Interviewer: A phenylalanine stands out among charged neighbours on a helical face of our target, an RNA polymerase sigma factor 70 region 4 type 2 domain-containing protein.

The target sequence is: MDNCRLQARDWLSRSTRKEFEAIIQEAKLTPRQMEIIELKFIHDLKNYQIAMRIDTSVQTVERDLRQAYNSVKRVLKAVT

The starting nanobody is: EVQLVESGGGVVQPGGSLRLSCAASGFTLILGALYWYRQAAGIERELIARISTSGRAKYVDSVKGRFTISRDNSENTMYLQMNSLRAEDTGLYYCAKDEYSRGRPPPLIWGQGTLVTVSS

Structure prediction before any mutation:
């Protein structure tokens, strides 16, 4: 996992609910990306559990996470 | 203050349609499942529809095919489109929001209810 994805992942893990919701709004994630991020960081599900929950492949979950992390990183850089 | 406010209830004839709205203020609806419940006189409140964060909907059998739940995050609002209404659909309709943020199991956030009457 590259450094920018680690930074976004760490930030999402440590954020307050309000910070989390604000970042998700600013990042303009797709509805599926928003649900995947919610299940990952609020519900603490593993990628395979997320894939089962939303009826998709683990590969799709991983791709959506990667895209979501990039979007979050872009927003975090813009506000610093 | 955080609030859910239902609107759109009223009196309709059997076979008619209504669209209920549930607007949030003081917080956003972008995360978490959203629900419609109803309560007829003398009966406990029942879940009738659920929509996930990504827009996946589930319904109880009695409304499946007639009701459609949807969410519009840009308007911070959830909807229930009710078609082919029947007398047994009469009741007080509540919206509710799932509090999944960080393992909090507080009660659902509830609206005040909007009355739907299906009569002759």
């Amino acid at each position: 996992m590259d450094n920018c994805r680690l930074q976004a992942r760490d930030w999402l893990s440590r954020s307050t609910r309000k910070e989390f919701e604000a970042i998700i709004q600013e990042a303009k994630l797709t509805p599926r990306q928003m649900e995947i991020i919610e299940l990952k960081f609020i519900h603490d599900l593993k990628n395979y559990q997320i894939a089962m929950r939303i009826d998709t492949s683990v590969q799709t979950v991983e791709r959506d996470l990667r895209q979501a992390y990039n979007s979050v990183k872009r927003v975090l850089k813009a506000v610093t | 203050e955080v609030q859910l406010v239902e609107s759109g209830g009223g009196v309709v004839q059997p076979g008619g349609s209504l669209r209920l709205s549930c607007a949030a203020s003081g917080f956003t609806l972008i995360l978490g499942a959203l629900y419609w419940y109803r309560q007829a006189a003398g009966i406990e409140r029942e879940l009738i529809a659920r929509i996930s964060t990504s827009g996946r909907a589930k319904y109880v059998d009695s409304v499946k095919g007639r009701f459609t739940i949807s969410r519009d995050n840009s308007e911070n609002t959830m909807y229930l489109q009710m078609n082919s209404l029947r007398a047994e659909d009469t009741g007080l309709y509540y919206c509710a929001k799932d509090e999944y943020s960080r393992g909090r199991p507080p009660p659902l956030i509830w609206g005040q209810g909007t009355l739907v009457t299906v009569s002759s």

How do they meet?

Designer: All structures and outcomes here are computed, not measured. Numbering each chain sequentially, that phenylalanine is the target's Phe20, and Leu31 in the binder's CDR1 loop rests against it. CDR2 hydrogen-bonds to target Glu35 and Glu38, while CDR3 reaches Ile42 and His43.

Interviewer: What do the binder mutations T53Y and K97W do?

Designer: The mutant ranks worse than the start. Thr53 in CDR2 lay against target Met34 and Glu35 and hydrogen-bonded to Glu38, while Lys97 in CDR3 sat near the similarly charged Arg17. Neither new ring can be placed reliably, so the cause is unclear.

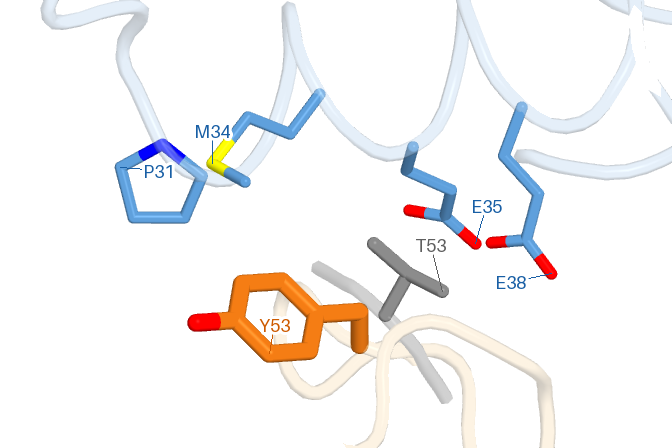
T53Y near target Met34, Glu35 and Glu38, with the old side chain gray, the new one orange and target residues blue. Throughout, dashed lines are the polar contacts of just the one model drawn; the discussion ignores those that don't recur across predictions.

Interviewer: And S54G with G55L, in CDR2?

Designer: That far outperforms the start in silico and becomes the current lead. Gly54 gives up serine's side-chain hydrogen bond to target Glu35 but keeps the backbone one. Leu55 meets target Pro31, where glycine had no lasting contact. That nonpolar pairing plausibly helps, though the mutations' effects aren't separated.

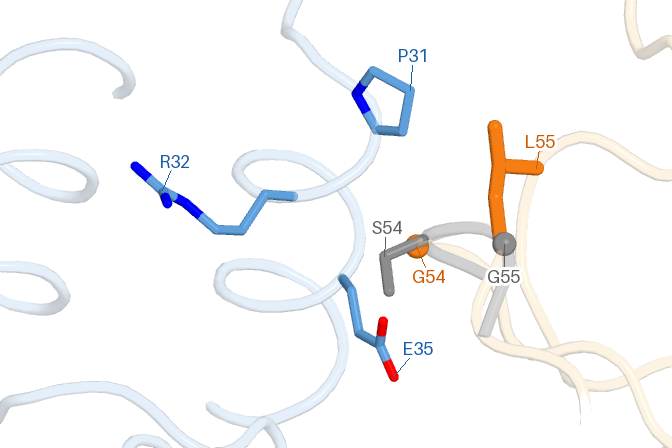
S54G and G55L beside target Pro31, Arg32 and Glu35.

Interviewer: What about I30R and A33S, in CDR1?

Designer: Predicted affinity is far lower than the current lead's. Arg30 retains isoleucine's contacts with target Gln25 and Met34 but loses Glu21, and Ser33 drops alanine's faint touch on Glu38. A charge may suit position 30 poorly, but either mutation could be responsible.

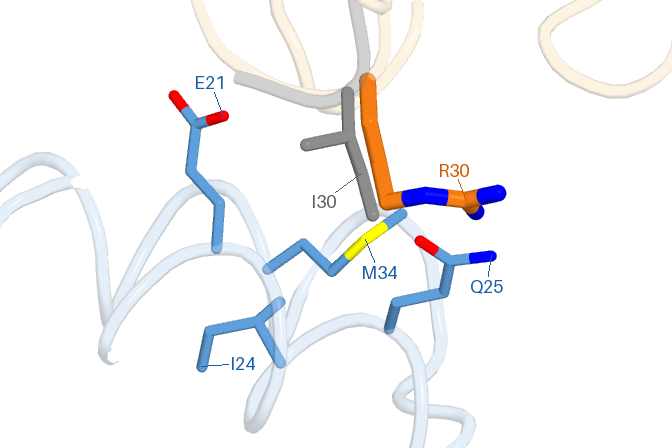
I30R with target Glu21, Ile24, Gln25 and Met34.

Interviewer: How does L31F fare alone?

Designer: It ranks worse. Leucine touched target Phe20, and the ring adds Glu21, Ile24, Met34, Glu38 and Ile42. However, binder Ile30 loses target Met34, and binder Arg102 loses a hydrogen bond to Ser15. The extra bulk may gain contacts at other residues' expense.

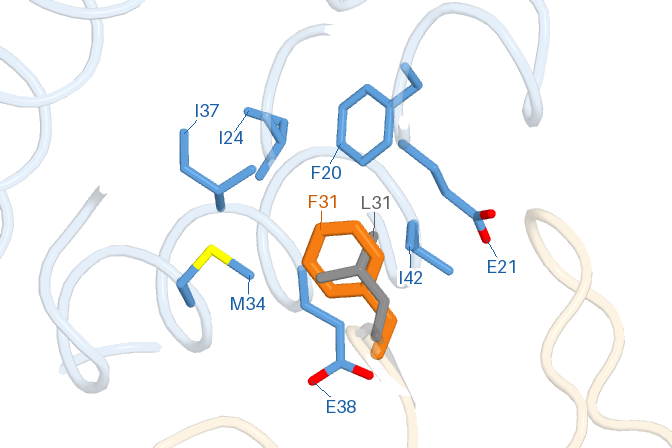
L31F among target Phe20, Ile24, Met34 and Ile42.

Interviewer: Suppose L31F comes with R56Y.

Designer: Then the mutant ranks far worse than the current lead. Phe31 makes the same contacts, and the Ser15 bond again goes. In CDR2, Arg56 had a salt bridge to target Glu35 and leaned on target Ile54, and tyrosine keeps neither. That likely explains the steeper fall than with L31F alone.

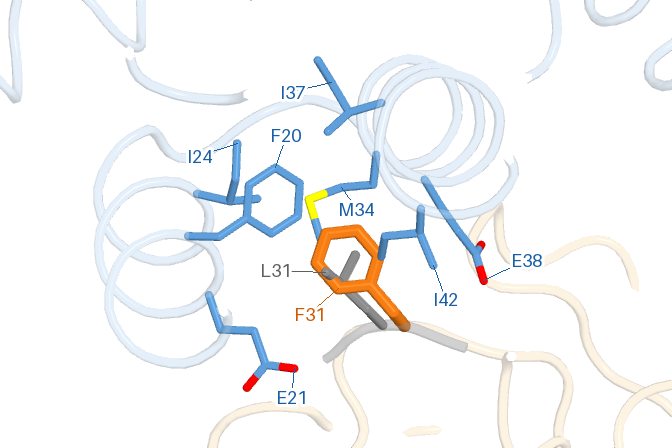
L31F with target Phe20, Glu21, Met34 and Glu38.

Interviewer: What happens with T28R and S52N?

Designer: The pair underperforms in silico. In CDR1, Thr28 rested on target Glu21, whereas arginine only grazes Glu21 and Gln25. Asn52 hydrogen-bonds to target Glu35 as serine did, but binder Gly54 loses its backbone bond there, perhaps because the longer side chain shifts the loop.

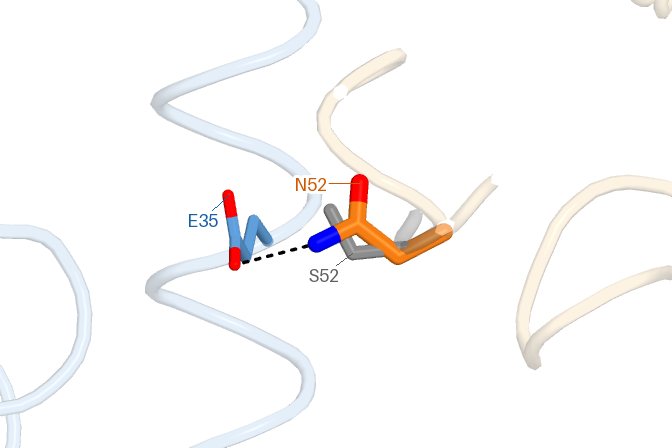
S52N beside target Glu35.

Interviewer: And G54I?

Designer: It ranks far worse. Glycine's backbone bonded to target Glu35, and the mutant has no dependable modelled arrangement to compare. A bulky, branched side chain may not fit this turn, but that is conjecture.

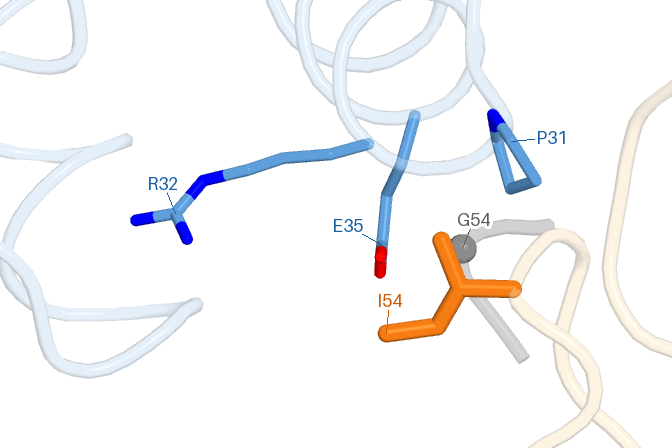
G54I near target Pro31, Arg32 and Glu35.

Interviewer: How about T28S with S52T?

Designer: Predicted affinity is higher, and both mutations join the current lead. Ser28 has only a glancing contact with target Glu21, less than threonine had, and Thr52 preserves the hydrogen bond to Glu35. Those contacts don't explain the gain, although threonine's added methyl might steady CDR2.

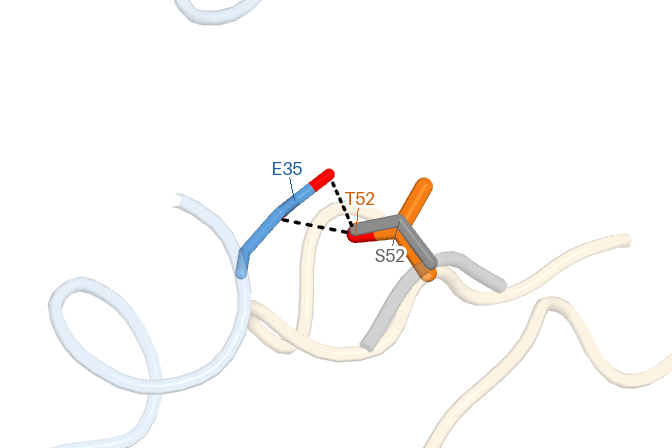
S52T next to target Glu35.

Interviewer: In CDR3, what does Y100K do?

Designer: The ranking is about the same, so the current lead stays. Like tyrosine, lysine makes a backbone hydrogen bond to target Arg17 and touches His43, and it adds Ile42. A backbone bond needs no particular side chain, which may explain the tolerance.

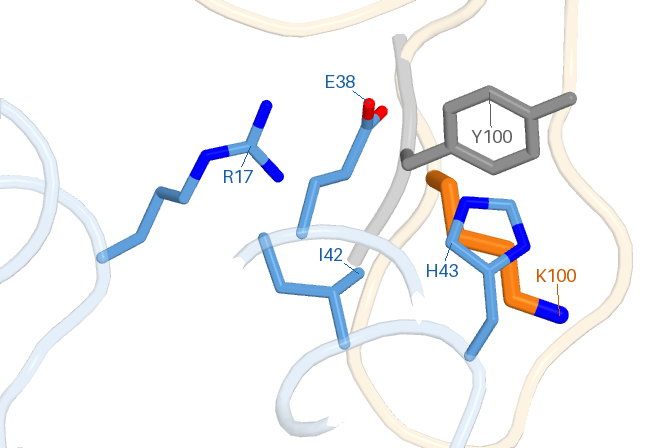
Y100K with target Arg17, Ile42 and His43.

Interviewer: What of T52N plus R56Q?

Designer: That mutant underperforms by a wide margin in silico. Target Glu35 loses its hydrogen bond from Thr52, its salt bridge from Arg56 and its backbone bond from Gly54, and the contact with target Ile54 goes too. Both new amides merely brush Glu35, so its carboxylate is probably left short of partners.

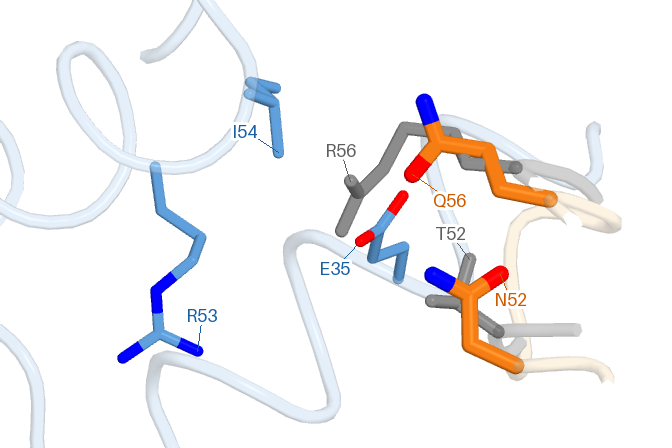
R56Q and T52N near target Glu35, Arg53 and Ile54.

Interviewer: And R56Y with Y100H?

Designer: It ranks worse. Tyr56 only skims target Arg32 and Glu35, giving up the salt bridge and target Ile54. His100 keeps the Arg17 and His43 contacts and adds Ile42, while binder Arg102 gains a bond to the backbone of Phe41. The missing charge at 56 seems the likelier cause.

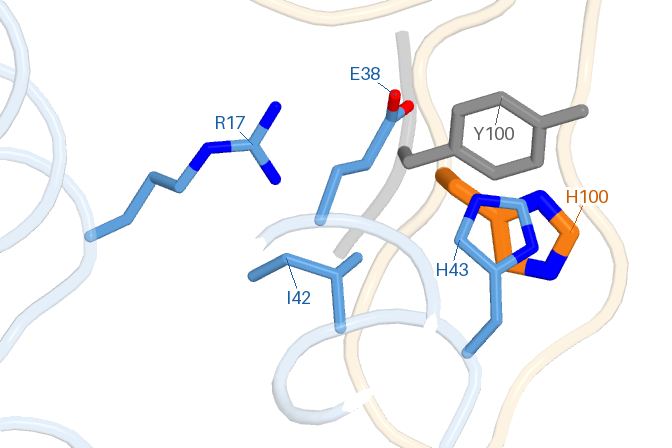
Y100H beside target Arg17, Ile42 and His43.

Interviewer: What comes of E99R and Y100F?

Designer: Predicted affinity is essentially unchanged, and neither is kept. Glu99 had a slight contact with target Arg17, which arginine lacks. Phe100 holds the Arg17 backbone bond and the His43 contact and adds Ile42, suggesting that tyrosine's hydroxyl is dispensable.

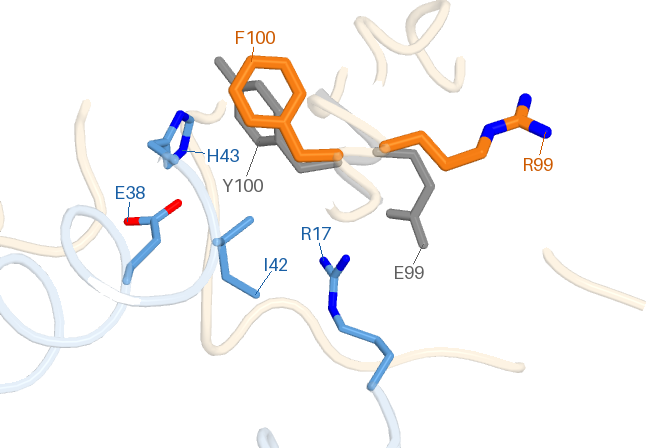
Y100F and E99R with target Arg17, Ile42 and His43.

Interviewer: And E99D by itself?

Designer: It ranks level with the current lead and isn't adopted. The shorter acid loses the light touch on target Arg17. Binder Ile30 also loses Ile24, and Arg102 its bond to the target's Ser13 backbone, without evident cost.

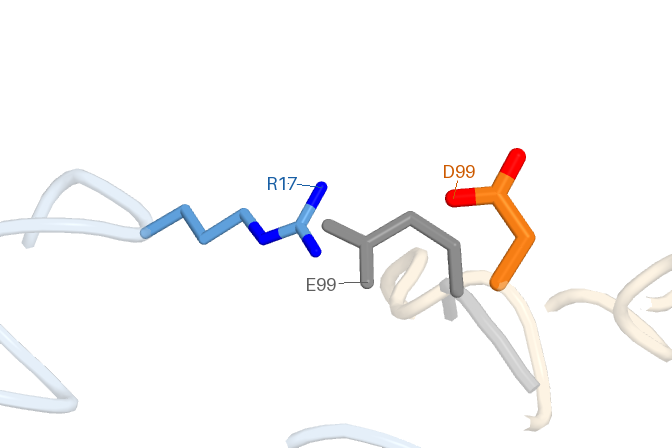
E99D near target Arg17.

Interviewer: What does S101F do in that loop?

Designer: It outperforms the current lead in silico and replaces it. Serine scarcely reached target Arg17, whereas phenylalanine settles against Thr16, Arg17, Phe20 and Ile42. Binder Glu99 gains a backbone bond to Arg17, and Arg102 trades the target's Ser13 backbone for that of Phe41. The ring probably covers nonpolar surface that serine left open.

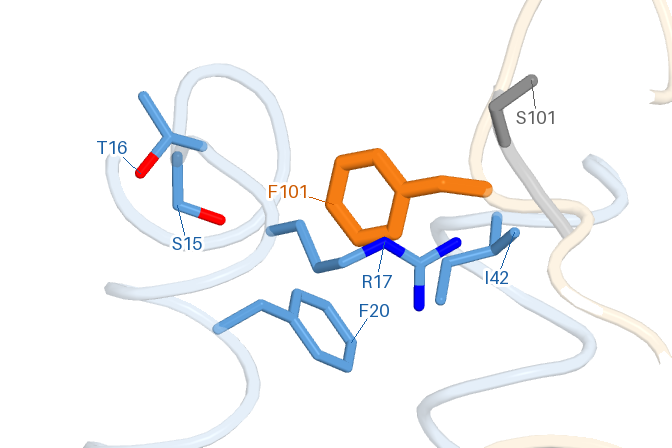
S101F among target Thr16, Arg17, Phe20 and Ile42.

Interviewer: How does E99Q fare on that design?

Designer: There is no real change in rank, so Glu99 stays. Glutamine keeps the backbone bond to target Arg17 but forfeits the salt bridge glutamate now makes, implying that this charge pair adds little.

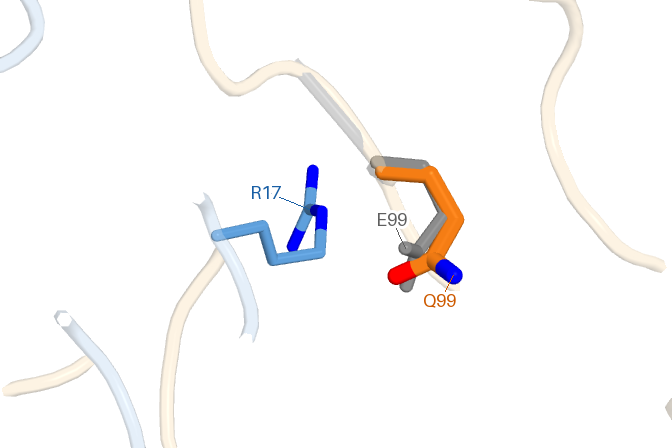
E99Q beside target Arg17.

Interviewer: And L31F in this setting?

Designer: It ranks about the same, and Leu31 remains. Both side chains contact target Phe20, Glu21 and Glu38. The ring loses Ile24, while binder Arg102 picks up Ile42. Its earlier penalty apparently depends on the surrounding sequence.

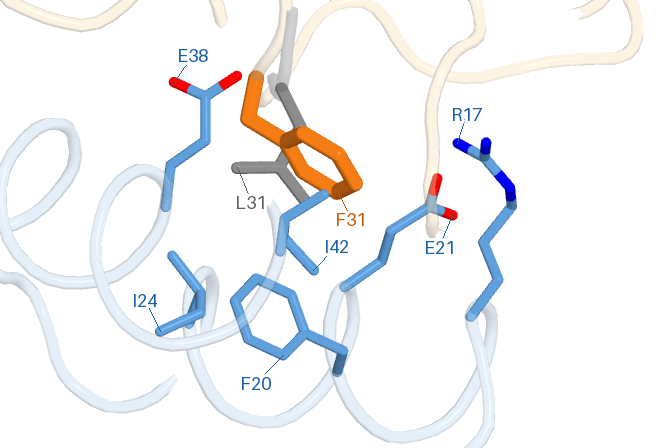
L31F with target Phe20, Glu21, Ile24 and Glu38.

Interviewer: What about G54S and L55G, restoring the starting residues?

Designer: Predicted affinity is lower. Ser54 adds a side-chain bond to target Glu35 and touches Pro31, but Gly55 loses leucine's hold on that proline. Binder Gly32 also loses its backbone bond to Glu38, though Arg102 regains Ser13. The glycine and leucine pair again seems worth more than serine's extra bond.

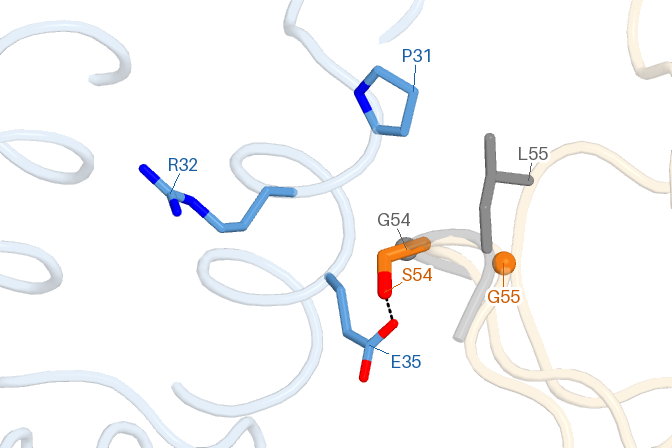
G54S and L55G near target Pro31, Arg32 and Glu35.

Interviewer: And F101N with R102Q?

Designer: The mutant ranks worse. Phe101 lay against target Thr16, Arg17, Phe20 and Ile42, and Arg102 bonded to the backbones of Leu12, Ser15 and Phe41. Neither replacement holds a consistent contact, and binder Glu99 loses its backbone bond to Arg17. Smaller amides probably can't match the ring's surface or arginine's reach, though their shares of the loss are unknown.

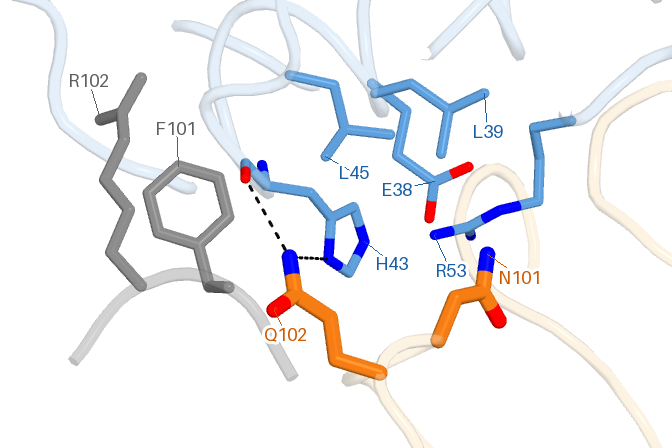
R102Q and F101N, with the old binder laid onto the new pose, near target Glu38, Leu39, His43, Leu45 and Arg53.

Interviewer: Which design is best overall?

Designer: The one carrying T28S, S52T, S54G, G55L and S101F. It ranks far better than the start, and its interface is confidently predicted.

Its sequence is: EVQLVESGGGVVQPGGSLRLSCAASGFSLILGALYWYRQAAGIERELIARITTGLRAKYVDSVKGRFTISRDNSENTMYLQMNSLRAEDTGLYYCAKDEYFRGRPPPLIWGQGTLVTVSS

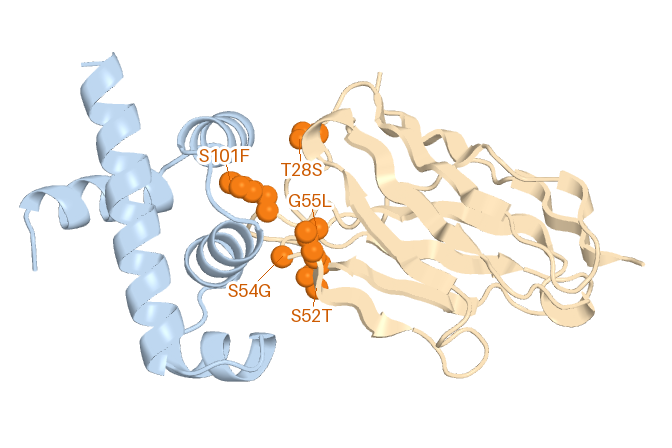
The final complex, with the target pale blue, the binder pale orange and side chains that differ from the start as orange spheres.

Interviewer: So what does this target want from a binder?

Designer: The predictions favor a CDR2 that surrounds target Glu35, with threonine's hydroxyl at 52, glycine's backbone at 54 and arginine's positive charge at 56. Alongside, binder Thr53 bonds to Glu38 and Leu55 covers Pro31. In CDR1, aliphatic Ile30 and Leu31 suit the target surface around Phe20 and Ile24. In CDR3, the predictions favor an aromatic ring at 101 against target Phe20 and Ile42, with Arg102 reaching the target's backbone, while 99 and 100 tolerate several side chains.

They argue against isoleucine at 54, and phenylalanine at 31 offers nothing. Asparagine at 52, losing Arg56, arginine at 30 and large rings at 53 and 97 also look best avoided, though that evidence comes from paired mutations.